# Antibody Fv replacements against a bacterial mRNA interferase

Target, a bacterial mRNA interferase: MGMVVKRFDVFLVNLDPTVGSEIQKTRPCVVISPDEMNRYIATVIIAPMTTKGKQYPTRLVCQFQGKNGQLVLDQIRTVDKNRLVKKLGRISQDEQKMLLDILAEMFAE

Starting Fv, numbered sequentially along each chain: VH: QITLKESGPTLVKPTQTLTLTCTFSGFSLEDESMIISWIRQPPGKALEWLASIYDQGDKDYNPSLKSRLTVTKDTSKNQVVLTMTNMDPVDTATYYCARNWVVYFEYWGQGTLVTVSS VL: DIQMTQSPSSLSTSVGDRVTITCRASQDFEEISAWYQQKPGKAPKLLIYDADTLQSGVASRFSGSGSGTDFTFTISSLQPEDVATYFCQQDGKEADTFGQGTKLEIK

Structure prediction before any mutation:
Amino acid sequence: MGMVVKRFDVFLVNLDPTVGSEIQKTRPCVVISPDEMNRYIATVIIAPMTTKGKQYPTRLVCQFQGKNGQLVLDQIRTVDKNRLVKKLGRISQDEQKMLLDILAEMFAE
Amino acid sequence: QITLKESGPTLVKPTQTLTLTCTFSGFSLEDESMIISWIRQPPGKALEWLASIYDQGDKDYNPSLKSRLTVTKDTSKNQVVLTMTNMDPVDTATYYCARNWVVYFEYWGQGTLVTVSS
Amino acid sequence: DIQMTQSPSSLSTSVGDRVTITCRASQDFEEISAWYQQKPGKAPKLLIYDADTLQSGVASRFSGSGSGTDFTFTISSLQPEDVATYFCQQDGKEADTFGQGTKLEIK
């Protein structure tokens, strides 16, 4: 059975191997790539969640499954779909809007 | 304070259908991405995951038991219901409901022992 | 199918001793592992997740480590209240799987 991956889904994703300050381990990540990419390309773009680290303008404070954390938009990654272990849920509509606003600001001229 | 509690019959006969209810408080299934799971433990044996239900209504079932299991939710009552058909004495176990953190079972109910015998 | 093998199945030792329990999976897993404590008549309690991360409110004498197929749970100095059954959990793409448990007793 093929895994369906949609933008703003939260998946458990294996991020290792990593180097330096890269967020590591298998952890929740949000799919940020558009569904046109998600449907047709073997890779997706994800942003990891963490409960640790400093706040930055490129990190979105979020709540997932009752725990506070951050979406780390300064560490977005392209990963092969084989790194996706299982779907856990989705981020809230408010978080989706804020995530897109931060991404737009990060890449604005 | 987050709590979960299992309720239902403690004795069923072989071939009967078991219905268990998990009633919880301190959170709502309408909260983002909550997952409630059912896990059982036969006396003196390992835990066995049965089913999970997601805030958006998706469901996962243990493949070896899938044909016998149904999980549903009633968000207005803060309840999740497990139904297991065709009970057999080997299904005697303590049944737990739990709330997930990712894939881990962070909050557990106290459990209810269900005995299947004639 | 993924199988989990815990070692030892039971252990009797003294207060203050270091306790080590291992869990081996039949297939390679990354950091998707957890350890639970279960006292008689009680529900399991999550102690460690992500192989090595302590759950909030869990005493620092408990620790976990490992990767791949081999994971280790340690109590640095056994206390009387640690008498319980301990078991591991692994989660892969296909199913949640629990170890059969290690019953820990005090001599």

All structures and binding outcomes described here are computational predictions, and none has been measured.

## 1. Heavy Asn100Thr + heavy Val102Asn

In predicted binding, the heavy Asn100Thr + heavy Val102Asn variant underperforms the starting design, which is retained. Heavy Asn102 keeps the backbone hydrogen bond to target Gln65 but loses valine's packing against target Leu12, Pro28 and Leu88. A polar amide probably suits this nonpolar patch poorly, although heavy Thr100 also gives up a marginal contact with target Gln65.

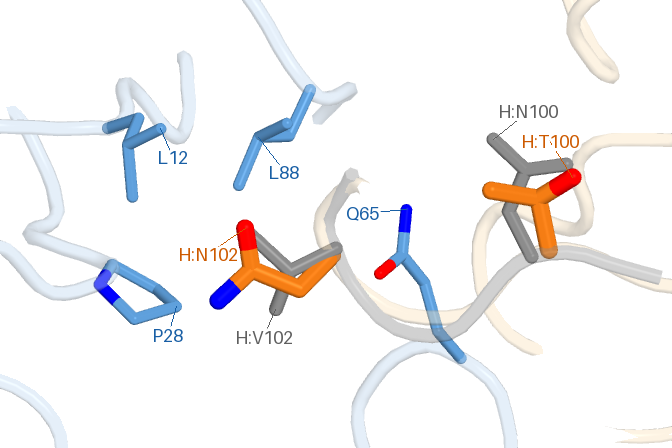
Heavy Val102Asn and Asn100Thr, old side chains in gray and new in orange, with target Leu12, Pro28, Gln65 and Leu88 in blue. Only one of the repeated predictions is pictured each time, with dashes for its possible hydrogen bonds; the description keeps to bonds found in a majority of the models.

## 2. Heavy Ile35Val + light Asp91Met

The binder is modified through heavy Ile35Val + light Asp91Met, and its predicted affinity rises sharply. Both replacements are carried forward. Light Met91 trades a salt bridge to target Lys86 for packing against target Leu12, Val85 and Lys86, while heavy Asp60 takes over the bridge. Light Glu30 gains hydrogen bonds to target Asn14 and Thr26. Heavy position 35 remains marginal, so methionine's nonpolar packing is the likelier cause, though it is not isolated.

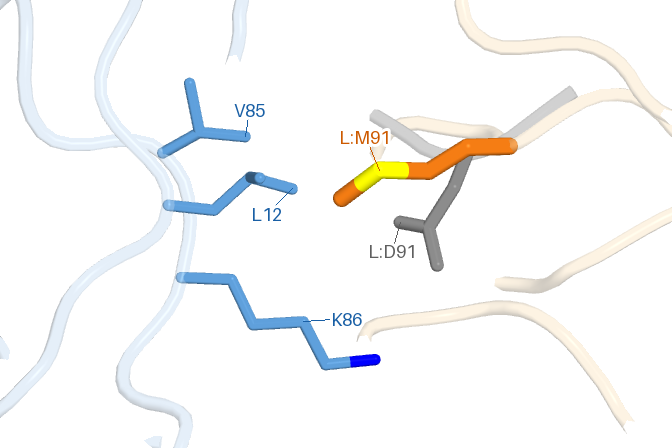
Light Asp91Met with target Leu12, Val85 and Lys86.

## 3. Heavy Tyr54Trp + heavy Trp101Asn

Grafting heavy Tyr54Trp + heavy Trp101Asn onto the best design so far greatly loosens its modelled grip. Beforehand, heavy Tyr54 hydrogen-bonds to target Lys86 and lies against Leu88, and heavy Trp101 rests on target Lys67. The variant cannot be placed reliably on the target, so its contacts offer no explanation.

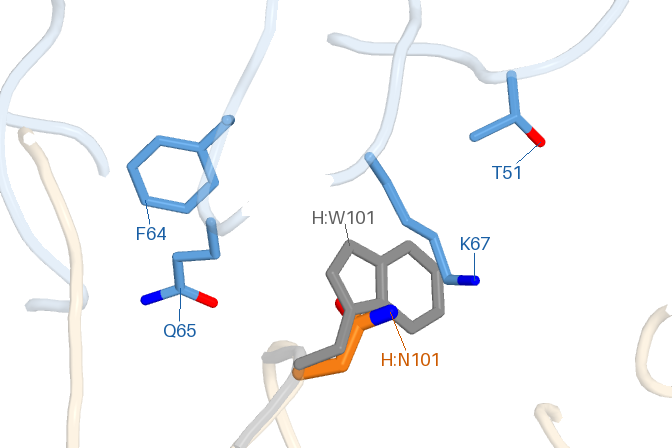
Heavy Trp101Asn, laid onto the earlier design's pose, with target Thr51, Phe64, Gln65 and Lys67.

## 4. Heavy Gln56Asp

The sequence containing heavy Gln56Asp is predicted to bind about as tightly as design 2 and is not adopted. Aspartate preserves packing against target Arg90 and adds a salt bridge to target Lys87, but approaches the like-charged target Asp9. Bridges from heavy Asp60 to target Lys86 and light Asp50 to target Lys25 disappear, so gains and losses may cancel.

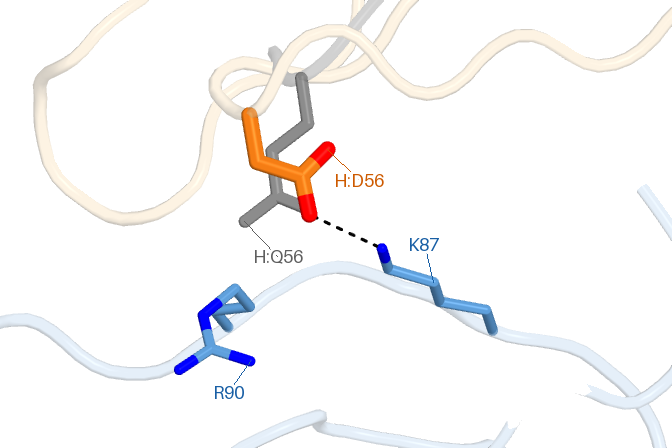
Heavy Gln56Asp with target Lys87 and Arg90.

## 5. Heavy Glu32Leu

The heavy Glu32Leu variant outperforms design 2 in computed binding and becomes the best design so far. Glutamate's hydrogen bond to the target Gly66 backbone gives way to leucine packing against target Ser92. Light Asp52 gains a salt bridge to target Lys52, while heavy Tyr54 loses its packing with target Leu88. Leucine may help because, unlike a carboxylate, it sheds water cheaply.

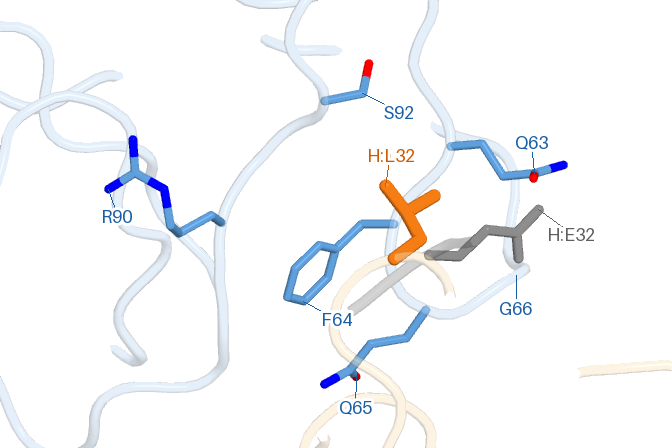
Heavy Glu32Leu with target Gln65, Gly66, Arg90 and Ser92.

## 6. Heavy Tyr54Phe + light Gly92Val

With heavy Tyr54Phe + light Gly92Val, predicted affinity falls below that of design 5. Heavy Phe54 packs against target Leu88, which tyrosine only grazes, and light position 92 makes no lasting contact either way. A salt bridge forms to target Lys87, but the one to Lys86 is lost, along with hydrogen bonds to target Thr26 and Thr51. These indirect losses may outweigh the new packing.

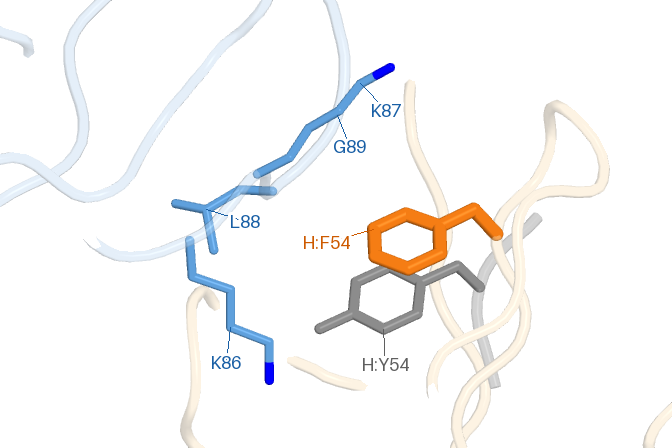
Heavy Tyr54Phe with target Lys86, Lys87, Leu88 and Gly89.

## 7. Heavy Gln56Asp

Grafting heavy Gln56Asp onto the best design so far, now carrying heavy Leu32, leaves its predicted grip essentially unchanged, and the replacement is set aside. Here glutamine only brushes target Arg90, and aspartate finds no steady partner. Heavy Tyr54 gains contacts with target Lys87 and Leu88 as light Glu30 loses some with target Thr26. Two neutral results suggest that heavy position 56 contributes little.

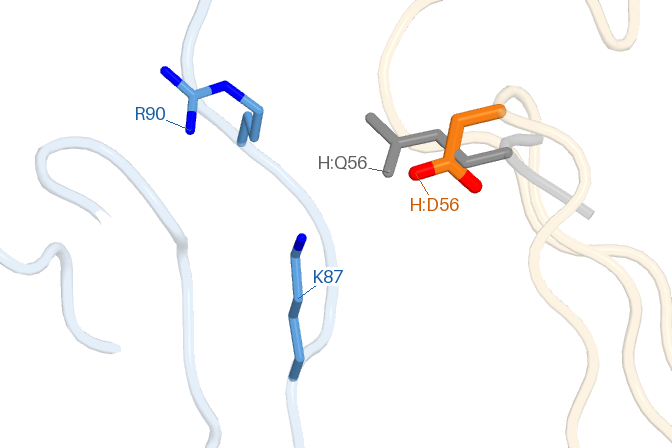
Heavy Gln56Asp with target Lys87 and Arg90.

## 8. Heavy Tyr54Leu + light Thr53Arg

The sequence containing heavy Tyr54Leu + light Thr53Arg is expected to bind about as tightly as design 5, which is retained. Heavy Leu54 packs against target Lys87 and Leu88, where tyrosine makes only glancing contact. Light Arg53 gives up threonine's hydrogen bond and packing with target Lys52 and brings positive charge near target Lys25 and Lys52. Better packing at one site may offset repulsion at the other.

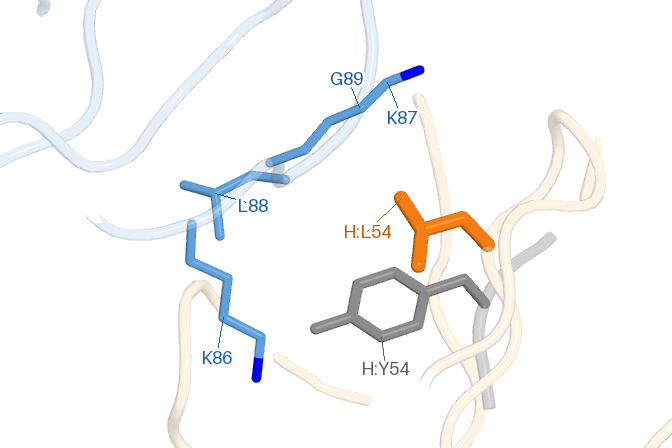
Heavy Tyr54Leu with target Lys86, Lys87, Leu88 and Gly89.

## 9. Light Gly92Val + light Glu94Leu

In predicted binding, the light Gly92Val + light Glu94Leu variant parallels the best design so far and is not kept. Neither CDR-L3 position steadily contacts the target before or after, so the added nonpolar groups apparently have nothing to cover. Light Glu30 loses a hydrogen bond to target Thr26 without evident cost.

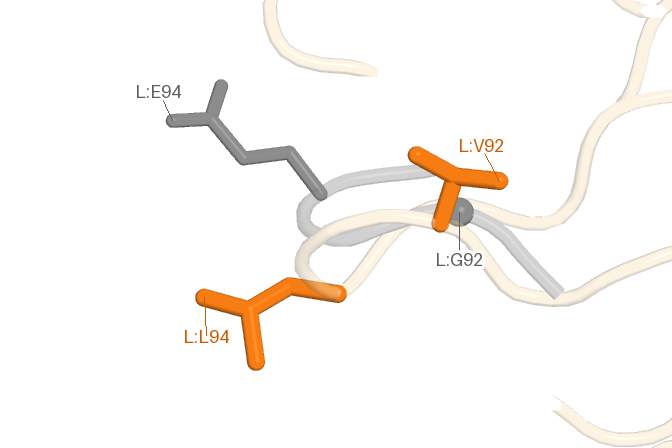
Light Glu94Leu and Gly92Val, with no target residue close enough to be drawn.

## 10. Heavy Trp101His + light Asp50Gln

Modified through heavy Trp101His + light Asp50Gln, the binder drops below design 5 in computed affinity. Heavy Trp101 spans target Thr51, Gln65 and Lys67, whereas the smaller histidine packs only against Lys67. Neutral light Gln50 loses aspartate's salt bridges to target Lys25 and Arg27 and its backbone hydrogen bond to Lys25. Reduced coverage and lost charge pairing could both contribute.

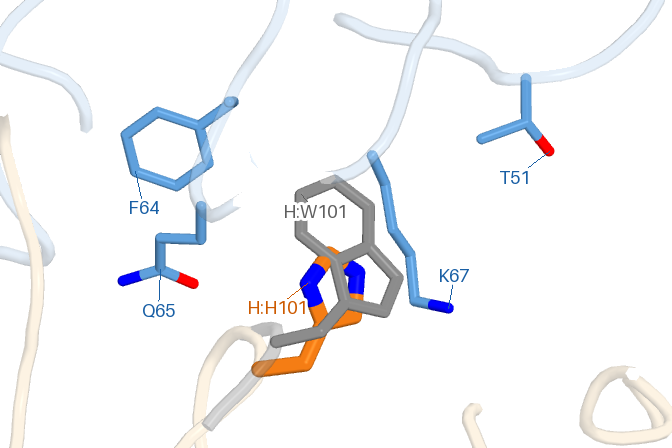
Heavy Trp101His with target Thr51, Phe64, Gln65 and Lys67.

## 11. Heavy Glu106Trp + light Thr53Tyr

Adding heavy Glu106Trp + light Thr53Tyr to the best design so far loosens its modelled grip. Heavy Trp106 exchanges a salt bridge to target Lys67 for packing against target Gly66 and Lys67. Light Tyr53 still lies against target Lys52 but moves its hydrogen bond to target Arg27, and light Asp52 loses its bridge to Lys52. Aromatic contact seems a poor substitute for charge pairing at these lysines.

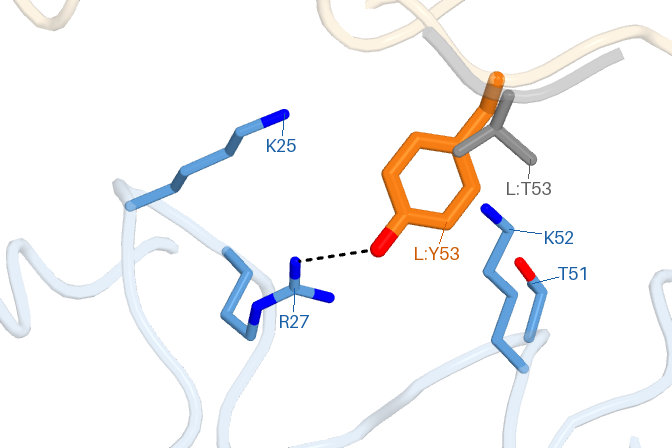
Light Thr53Tyr with target Lys25, Arg27, Thr51 and Lys52.

## 12. Heavy Val102Trp + light Met91Val

The sequence containing heavy Val102Trp + light Met91Val is predicted to bind far more loosely than design 5. Heavy Trp102 extends valine's contact with target Pro28 to Leu12 and Arg27, while the shorter light Val91 loses packing against target Leu12 and Val85. The Fv shifts, and polar contacts to target Asn14, Thr26 and Lys86 break. Excess bulk at one position, insufficient reach at the other, or both may be responsible.

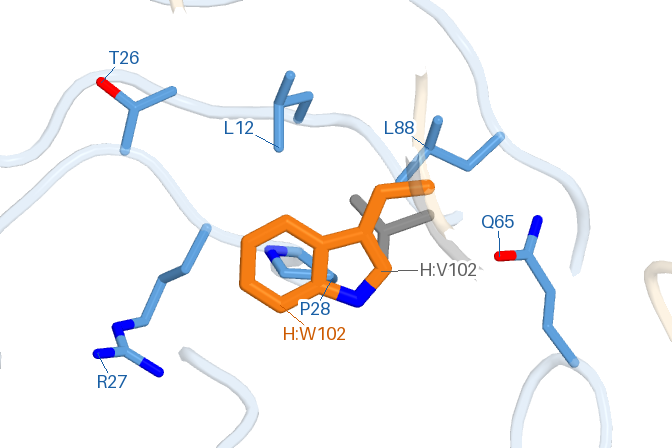
Heavy Val102Trp with target Leu12, Arg27, Pro28 and Gln65.

## 13. Heavy Arg99Thr + light Glu30Arg

The heavy Arg99Thr + light Glu30Arg variant greatly underperforms the best design so far in predicted binding. Light Arg30 keeps the backbone hydrogen bond to target Thr26 and rests against target Asn14, but lacks glutamate's side-chain hydrogen bonds to both, possibly because arginine is a donor rather than an acceptor. Heavy Thr99 loses only faint contacts, yet may act indirectly, since heavy Ser33 also loses its hydrogen bonds to target Gln65 and Arg90.

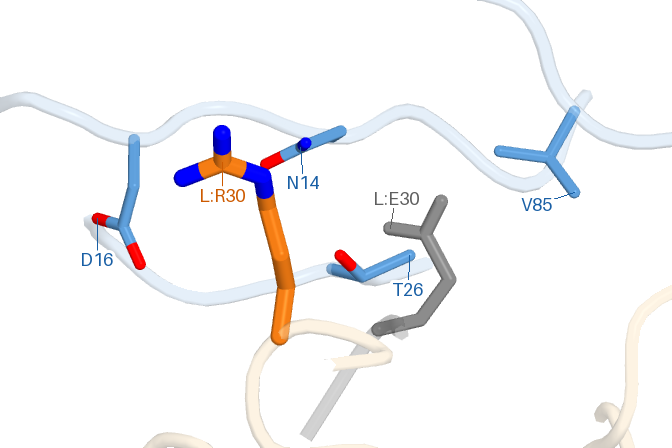
Light Glu30Arg with target Asn14, Asp16, Thr26 and Val85.

## 14. Heavy Tyr54Phe

When design 5 is modified through heavy Tyr54Phe alone, its predicted affinity falls. Phenylalanine again gains packing against target Leu88, but light Tyr49 and Asp50 lose polar contacts with target Thr51, Lys25 and Arg27. This replacement could therefore account for the decline in design 6, although local contacts do not explain why removing the hydroxyl is costly.

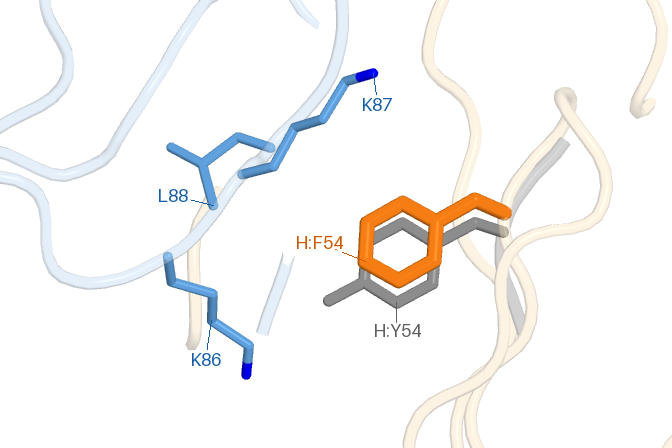
Heavy Tyr54Phe with target Lys86, Lys87 and Leu88.

## 15. Heavy Val103Leu + light Asp50Trp

Grafting heavy Val103Leu + light Asp50Trp onto the best design so far weakens its computed grip. Heavy Leu103 reaches target Leu12, Lys86 and Leu88, where valine only skims Leu12. Light Trp50 covers target Arg27, Pro28, Thr50 and Thr51 but forfeits the salt bridges to target Lys25 and Arg27. Together with design 10, this suggests that negative charge at light position 50 matters more than added surface.

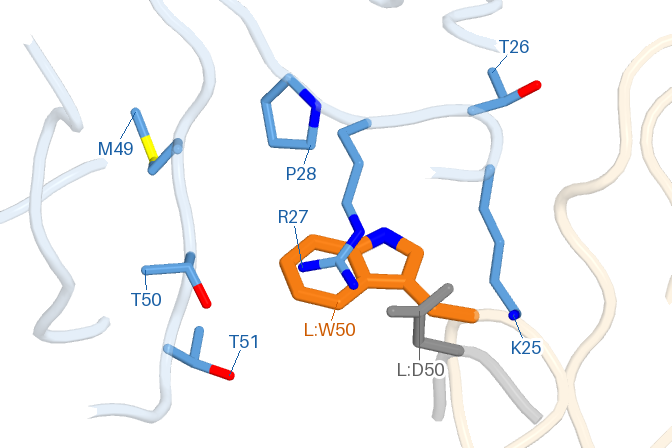
Light Asp50Trp with target Lys25, Arg27, Pro28, Thr50 and Thr51.

## 16. Heavy Ser33Tyr + heavy Tyr54Phe

The sequence containing heavy Ser33Tyr + heavy Tyr54Phe is expected to bind much more loosely than design 5. Heavy Ser33 fits against target Phe64 and hydrogen-bonds to the target Arg90 backbone. Tyrosine loses that bond and reaches further, to target residues including Met49, Ile91 and Glu95, and the Fv moves. Heavy Phe54 meets target Leu88 and Gly89. Because heavy Tyr54Phe alone costs less, bulk at heavy position 33 probably adds to the loss.

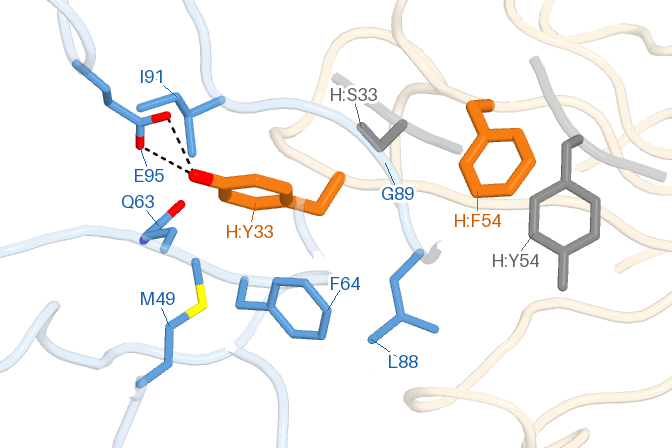
Heavy Ser33Tyr and Tyr54Phe with target Met49, Phe64, Leu88, Ile91 and Glu95.

## 17. Light Tyr49Gly

In modelled binding, the light Tyr49Gly variant falls far short of the best design so far. This framework tyrosine hydrogen-bonds to target Thr51 and packs against target Lys67, and glycine does neither. Light Glu30 and Asp50 also lose contacts with target Thr26 and Lys25, respectively, suggesting that the ring supports the surrounding interface as well.

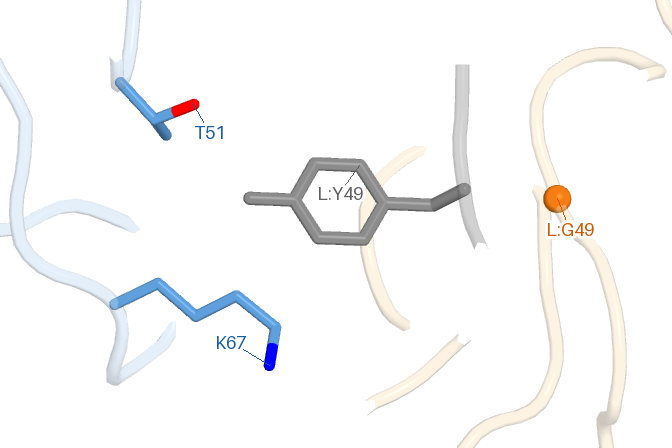
Light Tyr49Gly with target Thr51 and Lys67.

## 18. Heavy Leu32Thr + heavy Trp101Ile

With heavy Leu32Thr + heavy Trp101Ile, predicted affinity drops steeply from that of design 5. Heavy Thr32 loses leucine's packing against target Ser92 and only grazes target Gln65. Heavy Ile101 retains packing with target Lys67 but not Thr51 or Gln65. Both side chains may be too small for their sites, though their effects are not separated.

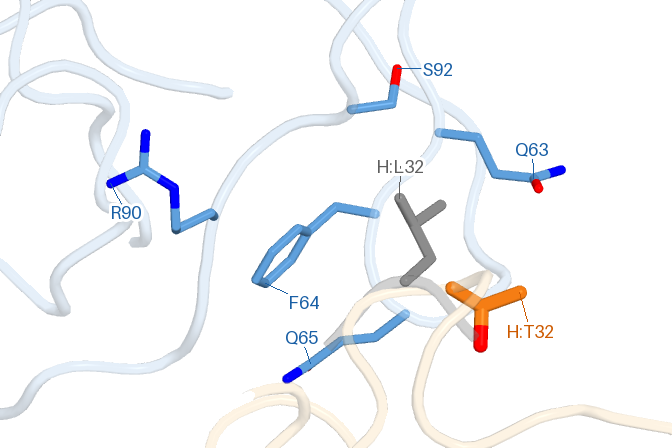
Heavy Leu32Thr with target Phe64, Gln65, Arg90 and Ser92.

## Final design and target preferences

Design 5 is the best overall, carrying heavy Glu32Leu + heavy Ile35Val + light Asp91Met. It is predicted to bind far better than the starting Fv, with a confidently modelled interface.

Final sequence: VH: QITLKESGPTLVKPTQTLTLTCTFSGFSLEDLSMVISWIRQPPGKALEWLASIYDQGDKDYNPSLKSRLTVTKDTSKNQVVLTMTNMDPVDTATYYCARNWVVYFEYWGQGTLVTVSS VL: DIQMTQSPSSLSTSVGDRVTITCRASQDFEEISAWYQQKPGKAPKLLIYDADTLQSGVASRFSGSGSGTDFTFTISSLQPEDVATYFCQQMGKEADTFGQGTKLEIK

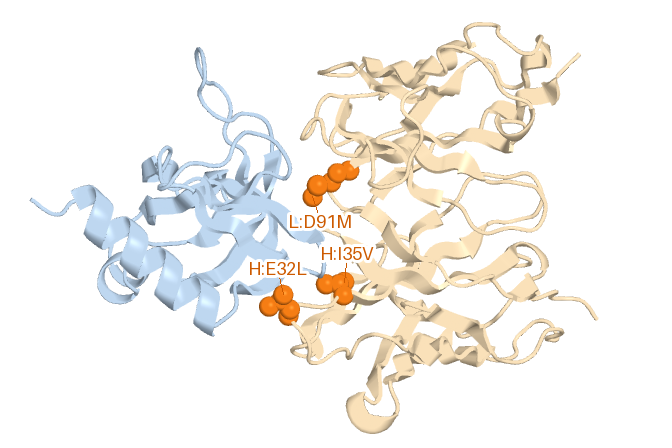
The whole final complex, with the target in pale blue, the binder in pale orange and side chains that differ from the start as orange spheres.

The predictions favor moderately sized nonpolar side chains over target Leu12, Pro28 and Val85, supplied by light Met91, light Ile32 and heavy Val102. Around target Phe64 to Lys67 and Ser92, they favor leucine at heavy 32, a small hydrogen-bonding residue at heavy 33, and broad aromatics at heavy Trp101 and light Tyr49. Only heavy Leu32 and light Tyr49 among these are supported by single replacements.

The target's basic residues are best matched in the models by acids: light Asp50 and Asp52 for target Lys25, Arg27 and Lys52, heavy Glu106 for target Lys67, and heavy Asp60 for target Lys86. Light Glu30 adds hydrogen bonds to target Asn14 and Thr26.

Replacements at heavy 56 and light 92 and 94 show no computed benefit. The predictions disfavor phenylalanine at heavy 54 and stripping the side chain from light Tyr49. With the lesser certainty of paired replacements, they also disfavor shrinking heavy Trp101, placing large rings at heavy 33 or 102, making heavy 102 polar, and giving up the acids at light 30, light 50 or heavy 106, even for more contact surface.